Student: The target is adenylyl-sulfate kinase from Flavobacteriaceae: MEPNIFPYKFNITQSDRNLLNKHNSLLVWFTGLSGSGKSTVADALEQKLYSEKIRTFILDGDNMRGRLCKGLDFSEEDRAENIRRVAETANLLLKSGAVVLASFVSPYKKDREYVEKTIKPNIFVEVYMNIGLDICKKRDKKGLYKLAESGELKNLTGVNAPYEAPENADVEITESDSVDGAVEKIYLEIKDKLYQF

The starting antibody Fv is: VH: EVQLVESGGGLVQPGGSLRLSCAASGFTFSEAFIDWVRQAPGKGLEWVADVFLEEGITIYNQRFKGRFTLSVDRSKNTLYLQMNSLRAEDTAVYYCARENISTGGADYWGQGTLVTVSS VL: DIQMTQSPSSLSASVGDRVTITCKASQDIEDSLAWYQQKPGKAPKLLIYSADSLQTGVPSRFSGSGSGTDFTLTISSLQPEDFATYYCQQDFNGQTTFGQGTKVEIK

Predicted starting complex, target first:
């Protein structure tokens, strides 16, 4: 007979924290090519949410790759492990009552699907920075896209390494959207979810 | 505010090695393009290397023949330039600079650190 | 690699003068050109990016023009604080190069 193991149930729940905060928690996940504006839009959205007294936290390469994700490189395997660790961290922050904004290239569908599954039952809002490859090439001031197309540089995401675009993103941002317009699109998607008790 | 602070310069003999540091703050380090640029006394600017941190891509000026290597400590937001087999011609002020991804160009520069290669 | 040739190497001008500095690339670099100002003992300061776009905080008397191989930096009315050395820079193909510099001296 195997012993039954029952985790200790703490009295303060995520719902209690949501009531204390006067908003729900949810994850906004930004995915897109390098140079697509992920962090710019995430930062602007955080500023808007802050002005509305929403408790937010941004997860990005700065607070992950140098710390919890130290030693991971940019291979497919290490990108997947990086995203796995980000998902677990996001899940804990969501349970604490925060709205989490995550900014990562996250080129593989399987990895973004893992994030969504991991944070359940929390709401996952996928923001696709659909800035096309041609537009990213025009923004290329260091000639990286030119080097990748010539074959001199390898593994640039979206050129000679895969980027698997979301098919059903909750919000899609294109080159025609200003930063303020992009923030408004995302806010309209999440505002009822933030305040629906 | 954006800040870049170089350190690690000094006097070194020909054939020696030196590691320069560029400590960065005030911007998203993981998405940055960062350059090393040097300037010999009384001379023009010369690009040394750069790194695109979001993709883990480094590019070197070919004329240094692999003597210079970039490395990164992401926990300290610090970029390193390892210089080996130093020559008198490597005497220069070494700057690090950040590129603006949206507009291009190196819009923020450190104060520089002086490397002197002399017997 | 792409060579950048600036003209003139130096010039003297009076306050209020219109100053023009040219930069020629050894091959077509599209608009992948920047202009920098450097004062003695200081780091370079970005003036112009993408050949003709003015960097934030740079006075409007500075302007850039050109594409392909021939580029120009213009100072429409020279000021005392514009005494400096000016550099062009290309980053077209991942091998960044600078022009040799143009020293602007105030008479």
């Amino acid at each position: 007979m195997e012993p039954n193991i029952f985790p200790y149930k703490f009295n303060i729940t995520q719902s209690d924290r949501n009531l204390l905060n006067k908003h729900n928690s949810l994850l906004v996940w930004f995915t897109g090519l390098s140079g697509s504006g992920k962090s710019t839009v995430a930062d602007a959205l955080e500023q808007k949410l802050y002005s509305e007294k929403i408790r937010t936290f941004i997860l990005d390469g700065d607070n992950m790759r140098g710390r919890l994700c130290k030693g991971l490189d940019f291979s497919e395997e290490d990108r997947a492990e990086n995203i796995r660790r980000v998902a677990e961290t996001a899940n804990l922050l969501l349970k604490s009552g925060a709205v989490v904004l995550a900014s990562f290239v996250s080129p593989y569908k399987k990895d973004r699907e893992y994030v969504e599954k991991t944070i359940k039952p929390n709401i996952f809002v996928e923001v696709y920075m659909n800035i096309g490859l041609d537009i990213c090439k025009k923004r290329d001031k260091k000639g990286l896209y030119k080097l990748a197309e010539s074959g001199e540089l390898k593994n640039l995401t979206g050129v000679n390494a895969p980027y698997e675009a979301p098919e059903n993103a909750d919000v899609e941002i294109t080159e025609s959207d200003s930063v303020d317009g992009a923030v408004e699109k995302i806010y309209l998607e999440i505002k009822d979810k933030l305040y629906q008790f | 505010e954006v800040q870049l602070v170089e350190s690690g310069g000094g006097l070194v003999q020909p054939g020696g090695s030196l590691r320069l540091s560029c400590a960065a703050s005030g911007f998203t380090f993981s998405e940055a393009f960062i350059d090393w640029v040097r300037q010999a006394p009384g001379k023009g600017l010369e690009w040394v290397a750069d790194v695109f941190l979001e993709e883990g891509i480094t590019i070197y000026n070919q004329r240094f023949k692999g003597r210079f290597t970039l490395s990164v400590d992401r926990s300290k937001n610090t970029l390193y330039l390892q210089m080996n087999s130093l020559r008198a011609e490597d005497t220069a002020v070494y700057y690090c600079a950040r590129e603006n991804i949206s507009t291009g160009g190196a819009d923020y520069w450190g104060q520089g650190t002086l490397v002197t290669v002399s017997s | 690699d792409i060579q950048m040739t600036q003209s003139p190497s130096s010039l003297s001008a009076s306050v209020g003068d219109r100053v023009t500095i040219t930069c020629k690339a050894s091959q077509d670099i599209e608009d992948s050109l920047a202009w920098y100002q450097q004062k003695p003992g200081k780091a370079p300061k970005l003036l112009i990016y993408s050949a003709d776009s003015l960097q934030t905080g740079v006075p409007s008397r500075f302007s850039g023009s050109g594409s392909g191989t021939d580029f120009t930096l213009t100072i429409s009315s020279l000021q005392p604080e514009d005494f400096a050395t000016y550099y062009c820079q290309q980053d077209f193909n991942g091998q960044t190069t600078f022009g040799q510099g143009t020293k602007v001296e105030i008479k």

All structures and outcomes here are computed predictions, untested by experiment.

Numbering sequentially along each chain, with H: for heavy, L: for light and target residues unprefixed, what does H:p.Phe33Thr + H:p.Glu54Pro do?

Tutor: Predicted affinity falls sharply. In the starting design, H:Phe33 in CDR-H1 rests against Lys142 and Leu144, while H:Glu54 in CDR-H2 hydrogen-bonds to Ser34, touches Val105 and forms a salt bridge with Lys38. The variant cannot be placed reliably, and neither substitution can be blamed alone.

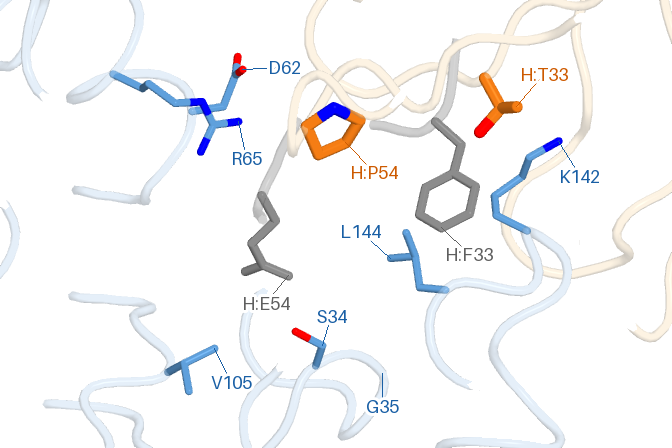
H:p.Phe33Thr + H:p.Glu54Pro near Ser34, Val105, Lys142 and Leu144, with old side chains gray, new ones orange and target residues blue. Dashes in these pictures mark polar contacts in a single prediction; the description keeps to bonds found in a majority of the models.

Student: What about H:p.Thr28Lys + H:p.Phe33Trp?

Tutor: The pair is predicted to weaken binding. H:Thr28 only grazes the target, whereas lysine forms salt bridges with Asp60 and Asp62. H:Trp33 still meets Lys142 and Leu144. These contacts look favorable and do not explain the loss.

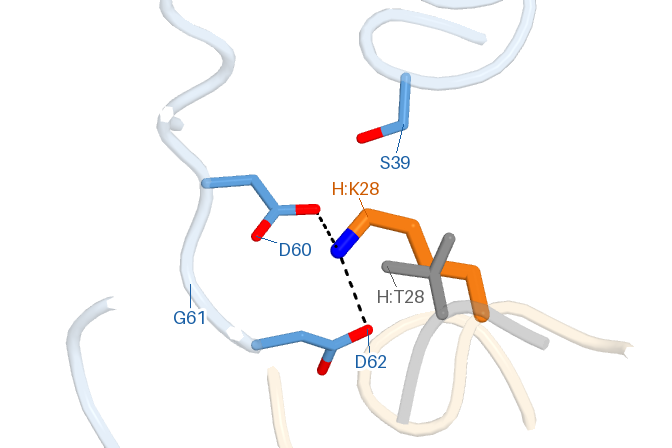
H:p.Thr28Lys with Ser39, Asp60 and Asp62.

Student: And H:p.Leu53Thr?

Tutor: It is predicted to be harmful. H:Leu53 in CDR-H2 merely brushes Phe74, yet threonine leaves the binding arrangement uncertain. Perhaps leucine supports the loop's shape in a way a short, polar residue cannot.

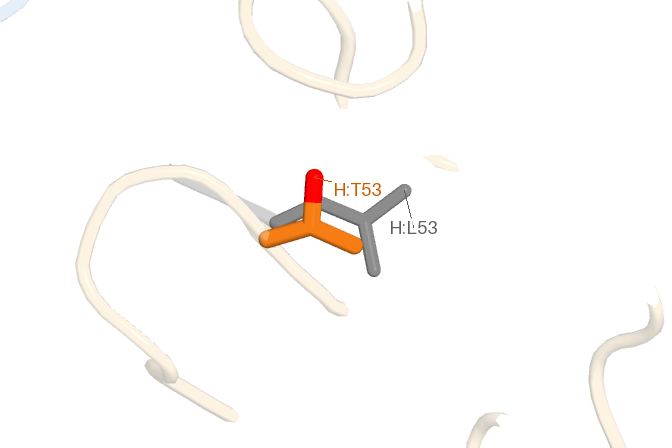
The site of H:p.Leu53Thr.

Student: How does H:p.Phe33Glu fare?

Tutor: It is predicted to impair binding severely, and no dependable complex emerges. Although Lys142 is positive, this spot probably needs a nonpolar surface against Leu144 and the lysine's hydrocarbon stem.

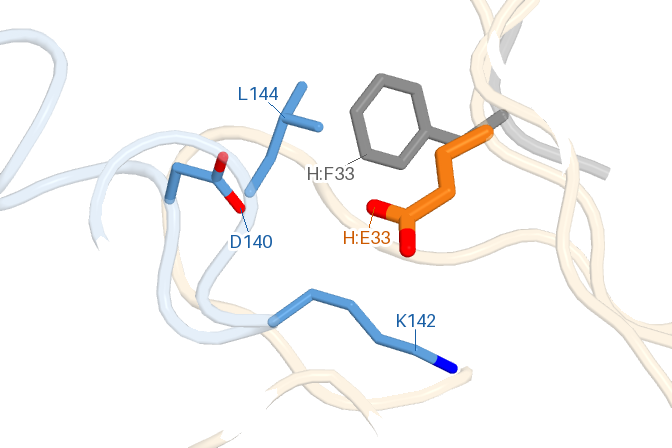
H:p.Phe33Glu with Asp140, Lys142 and Leu144.

Student: What happens with H:p.Glu55Thr?

Tutor: Predicted affinity falls steeply. H:Glu55 in CDR-H2 pairs with Arg79, hydrogen-bonds to Ser34 and Thr157, and lies against Leu156. The variant has no trustworthy placement, but threonine presumably lacks the reach and charge to sustain that network.

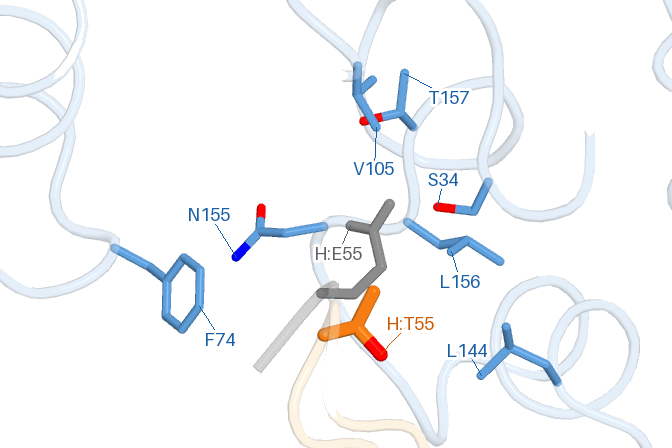
H:p.Glu55Thr with Ser34, Leu156 and Thr157.

Student: And H:p.Ser30Gly?

Tutor: It is predicted to be harmless, with no real gain, so the starting design remains the current lead. This CDR-H1 position loses its contact with Gly61 and its side-chain hydrogen bond to Asp62. Its backbone bond to Asp62 survives, suggesting the hydroxyl is dispensable here.

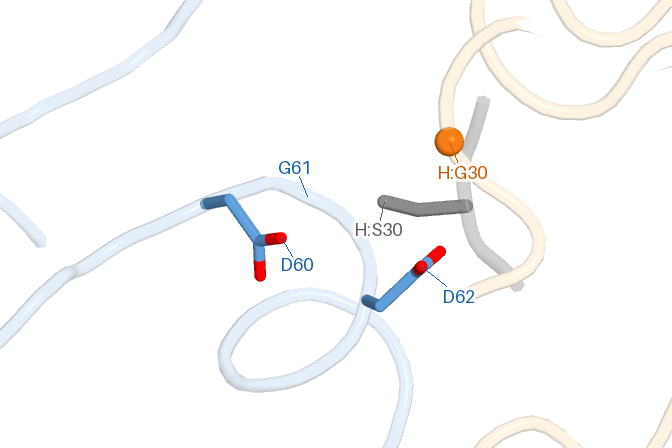
H:p.Ser30Gly with Asp60, Gly61 and Asp62.

Student: What of H:p.Glu54Thr + L:p.Asp91His?

Tutor: Together they are predicted to weaken binding greatly. The round removes the acid facing Lys38 and changes L:Asp91 in CDR-L3, which touches Lys142 and shares a backbone hydrogen bond with Gly143. The new contacts are uncertain, and either substitution could be responsible.

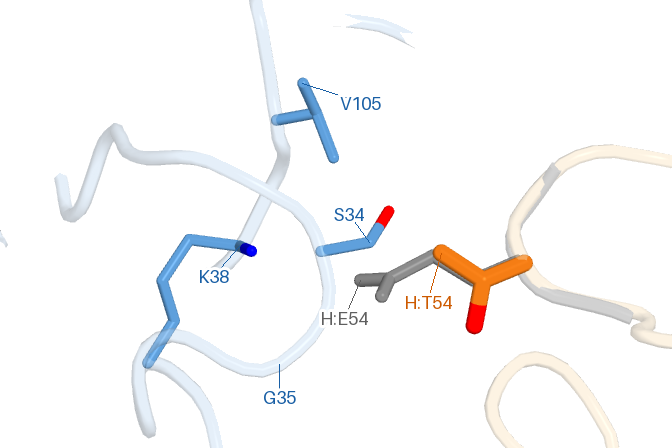
H:p.Glu54Thr with Ser34, Lys38 and Val105.

Student: How about L:p.Phe92Tyr + L:p.Asn93Thr?

Tutor: This pair is predicted to improve binding and gives the new current lead. L:Tyr92 lies against Lys146 as phenylalanine did. L:Thr93 stays at the fringe near Gly143 and Leu147, now also grazing Lys142. Such similar contacts neither explain the gain nor show which substitution supplies it.

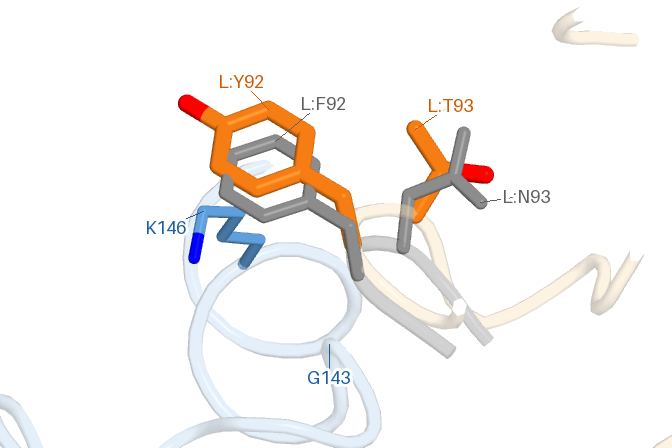
L:p.Phe92Tyr + L:p.Asn93Thr with Gly143 and Lys146.

Student: What does H:p.Gly104Phe do to that lead?

Tutor: It is predicted to be very harmful. H:Gly104 in CDR-H3 just reaches Lys141, and phenylalanine yields no reliable arrangement. The ring may not fit, or the loop may need glycine's backbone freedom.

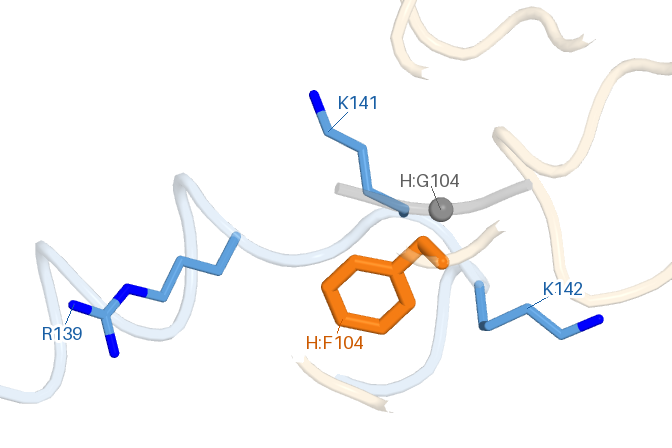
H:p.Gly104Phe with Arg139, Lys141 and Lys142.

Student: And H:p.Glu54Tyr + H:p.Glu99Ser?

Tutor: Predicted affinity falls a long way. H:Tyr54 hydrogen-bonds to the Val105 backbone but gives up Ser34 and Lys38. In CDR-H3, H:Ser99 offers Lys142 a hydrogen bond in place of a salt bridge. Elsewhere, H:Ser30 loses contacts, and H:Arg74 sits near the like-charged Arg65. Removing acids from both lysines is a plausible cause, though their shares are unknown.

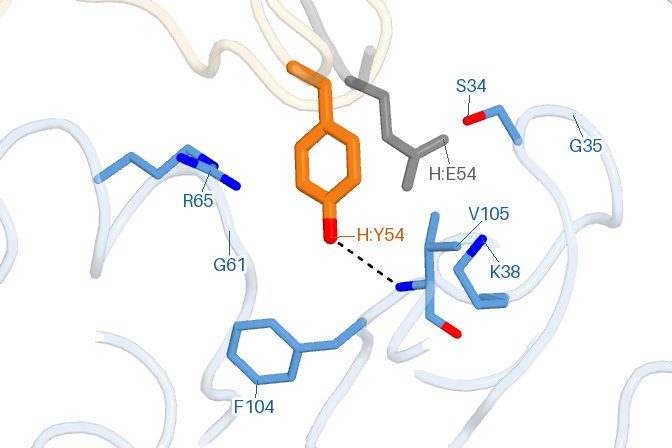
H:p.Glu54Tyr with Ser34, Lys38 and Val105.

Student: What comes of H:p.Ser102Thr?

Tutor: Predicted affinity is essentially unchanged, and the substitution is not kept. H:Ser102 in CDR-H3 skims Arg139 and Lys141. Threonine, with its extra methyl group, settles against Arg139, but that contact apparently adds little.

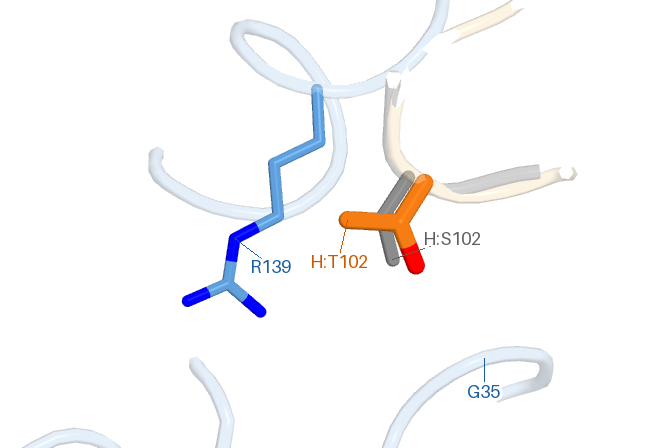
H:p.Ser102Thr with Gly35 and Arg139.

Student: And L:p.Asp91Ser?

Tutor: Predicted affinity rises, making this the current lead. Serine gives up contact with Lys141 but keeps Lys142 and the backbone bond to Gly143. Meanwhile H:Ile57 gains Leu144, H:Ile59 gains Leu147, and H:Ser30 shifts from Gly61 and Asp62 to Ser39. Lys142 already has acidic heavy-chain partners, so a small neutral residue may let the interface settle better.

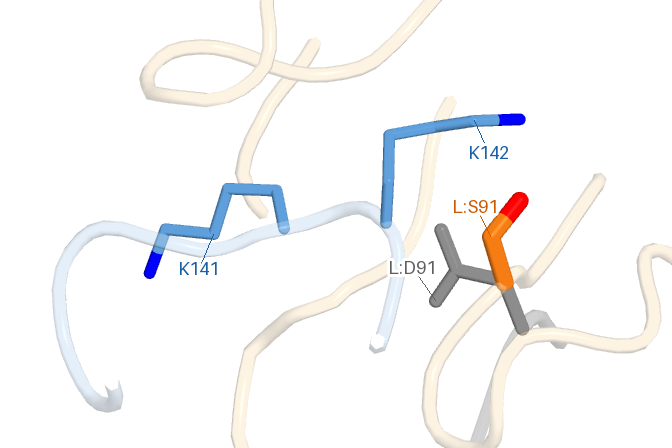
L:p.Asp91Ser with Lys141 and Lys142.

Student: What about L:p.Thr96Gln?

Tutor: It is predicted to impair binding. Both residues hydrogen-bond to Lys142 from CDR-L3, and the variant adds bonds from L:Ser91 to the Lys141 backbone and between the backbones of L:Gly94 and Lys142. The contacts leave the decline unexplained.

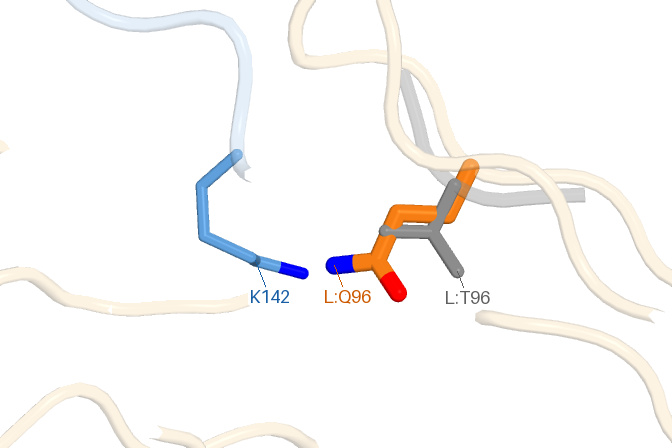
L:p.Thr96Gln with Lys142.

Student: How does L:p.Ser91Val + L:p.Tyr92Lys turn out?

Tutor: This round is predicted to weaken binding drastically. The current lead meets Lys142, Gly143 and Lys146 through these positions, while the variant finds no convincing fit. Branched valine might crowd the loop, or the added lysine might be repelled by the target's own.

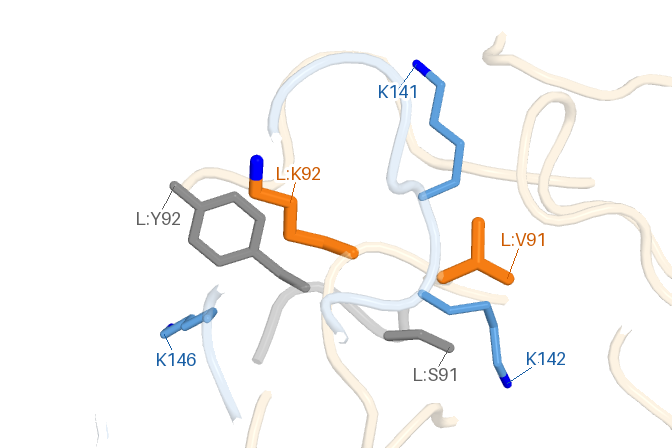
L:p.Ser91Val + L:p.Tyr92Lys with Lys141, Lys142 and Lys146.

Student: And H:p.Ile57Val + L:p.Tyr92Gly?

Tutor: The combination is predicted to be harmful. In CDR-H2, H:Val57 keeps Leu153 but loses Leu144 and Leu156. L:Gly92 replaces the ring's contact with Lys146 with a backbone hydrogen bond, and H:Ser30 returns to Gly61 and Asp62. Reduced nonpolar contact at either substituted site could account for the loss.

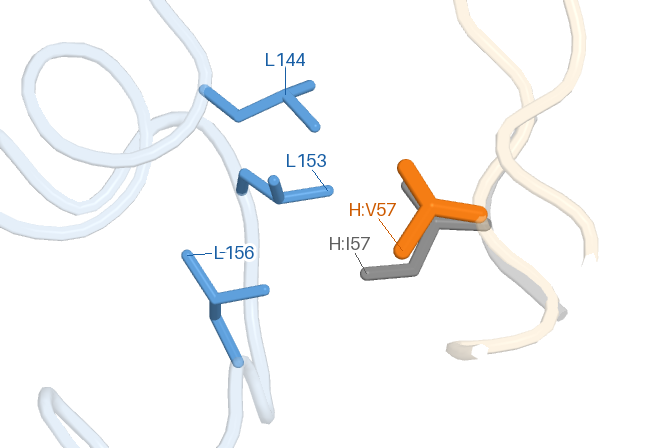
H:p.Ile57Val with Leu144, Leu153 and Leu156.

Student: What does H:p.Ile101Met do?

Tutor: It is predicted to strengthen binding and is kept. H:Ile101 in CDR-H3 touches Asp140 and shares a backbone hydrogen bond with Lys141. Methionine retains both and also reaches Ser34, Leu144 and Tyr145. Its longer, flexible side chain probably fills this space better, although H:Glu54 fits less closely against Ser34 and H:Ile57 loses Leu144.

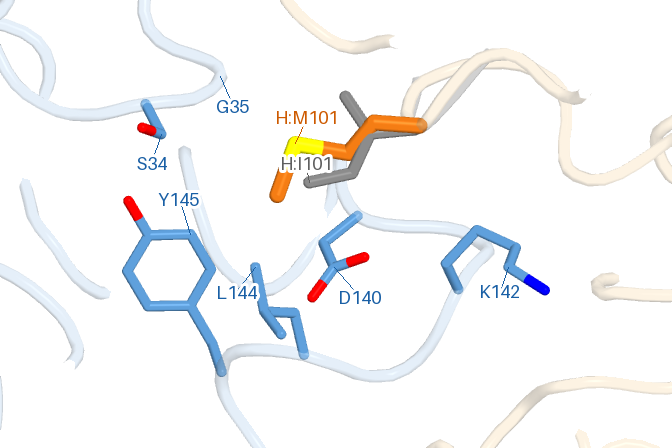
H:p.Ile101Met with Ser34, Asp140, Leu144 and Tyr145.

Student: Which design is best overall?

Tutor: The one carrying H:p.Ile101Met + L:p.Asp91Ser + L:p.Phe92Tyr + L:p.Asn93Thr. Its interface is confidently modelled, and its predicted binding is far better than the starting design's: VH: EVQLVESGGGLVQPGGSLRLSCAASGFTFSEAFIDWVRQAPGKGLEWVADVFLEEGITIYNQRFKGRFTLSVDRSKNTLYLQMNSLRAEDTAVYYCARENMSTGGADYWGQGTLVTVSS VL: DIQMTQSPSSLSASVGDRVTITCKASQDIEDSLAWYQQKPGKAPKLLIYSADSLQTGVPSRFSGSGSGTDFTLTISSLQPEDFATYYCQQSYTGQTTFGQGTKVEIK

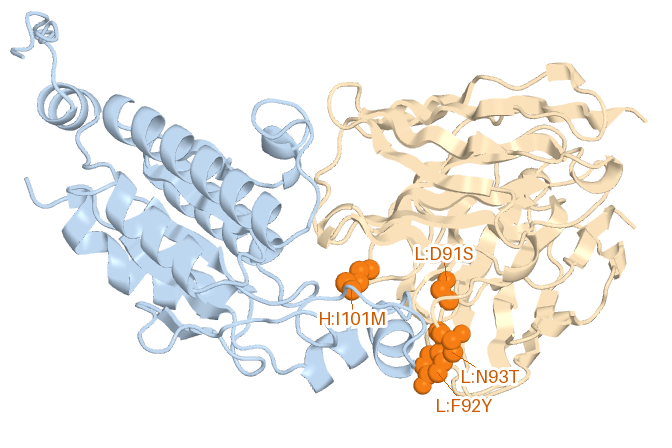
The final complex, with the target pale blue, the binder pale orange and side chains that differ from the start as orange spheres.

Student: So what does this target want from a binder?

Tutor: The predictions favor acids facing its positive residues: H:Glu54 at Lys38, H:Glu55 at Arg79, and H:Asp35, H:Asp50 and H:Glu99 around Lys142. They also favor nonpolar cover for the nearby leucines, from aromatic H:Phe33 and H:Phe52, aliphatic H:Ile57 and H:Ile59, and flexible H:Met101. In CDR-L3, they prefer small polar L:Ser91 and L:Thr96 beside Lys142, and apparently a ring such as L:Tyr92 against Lys146.

They argue against removing the CDR-H2 acids, putting an acid at H:Phe33, replacing H:Leu53 with threonine, or enlarging H:Gly104 or L:Thr96. The evidence for H:Glu54, H:Glu99, H:Ile57 and L:Tyr92 is less direct, since they change only in paired substitutions, and positions never substituted are judged on contacts alone. Extra hydrogen bonds or salt bridges do not by themselves ensure higher predicted affinity.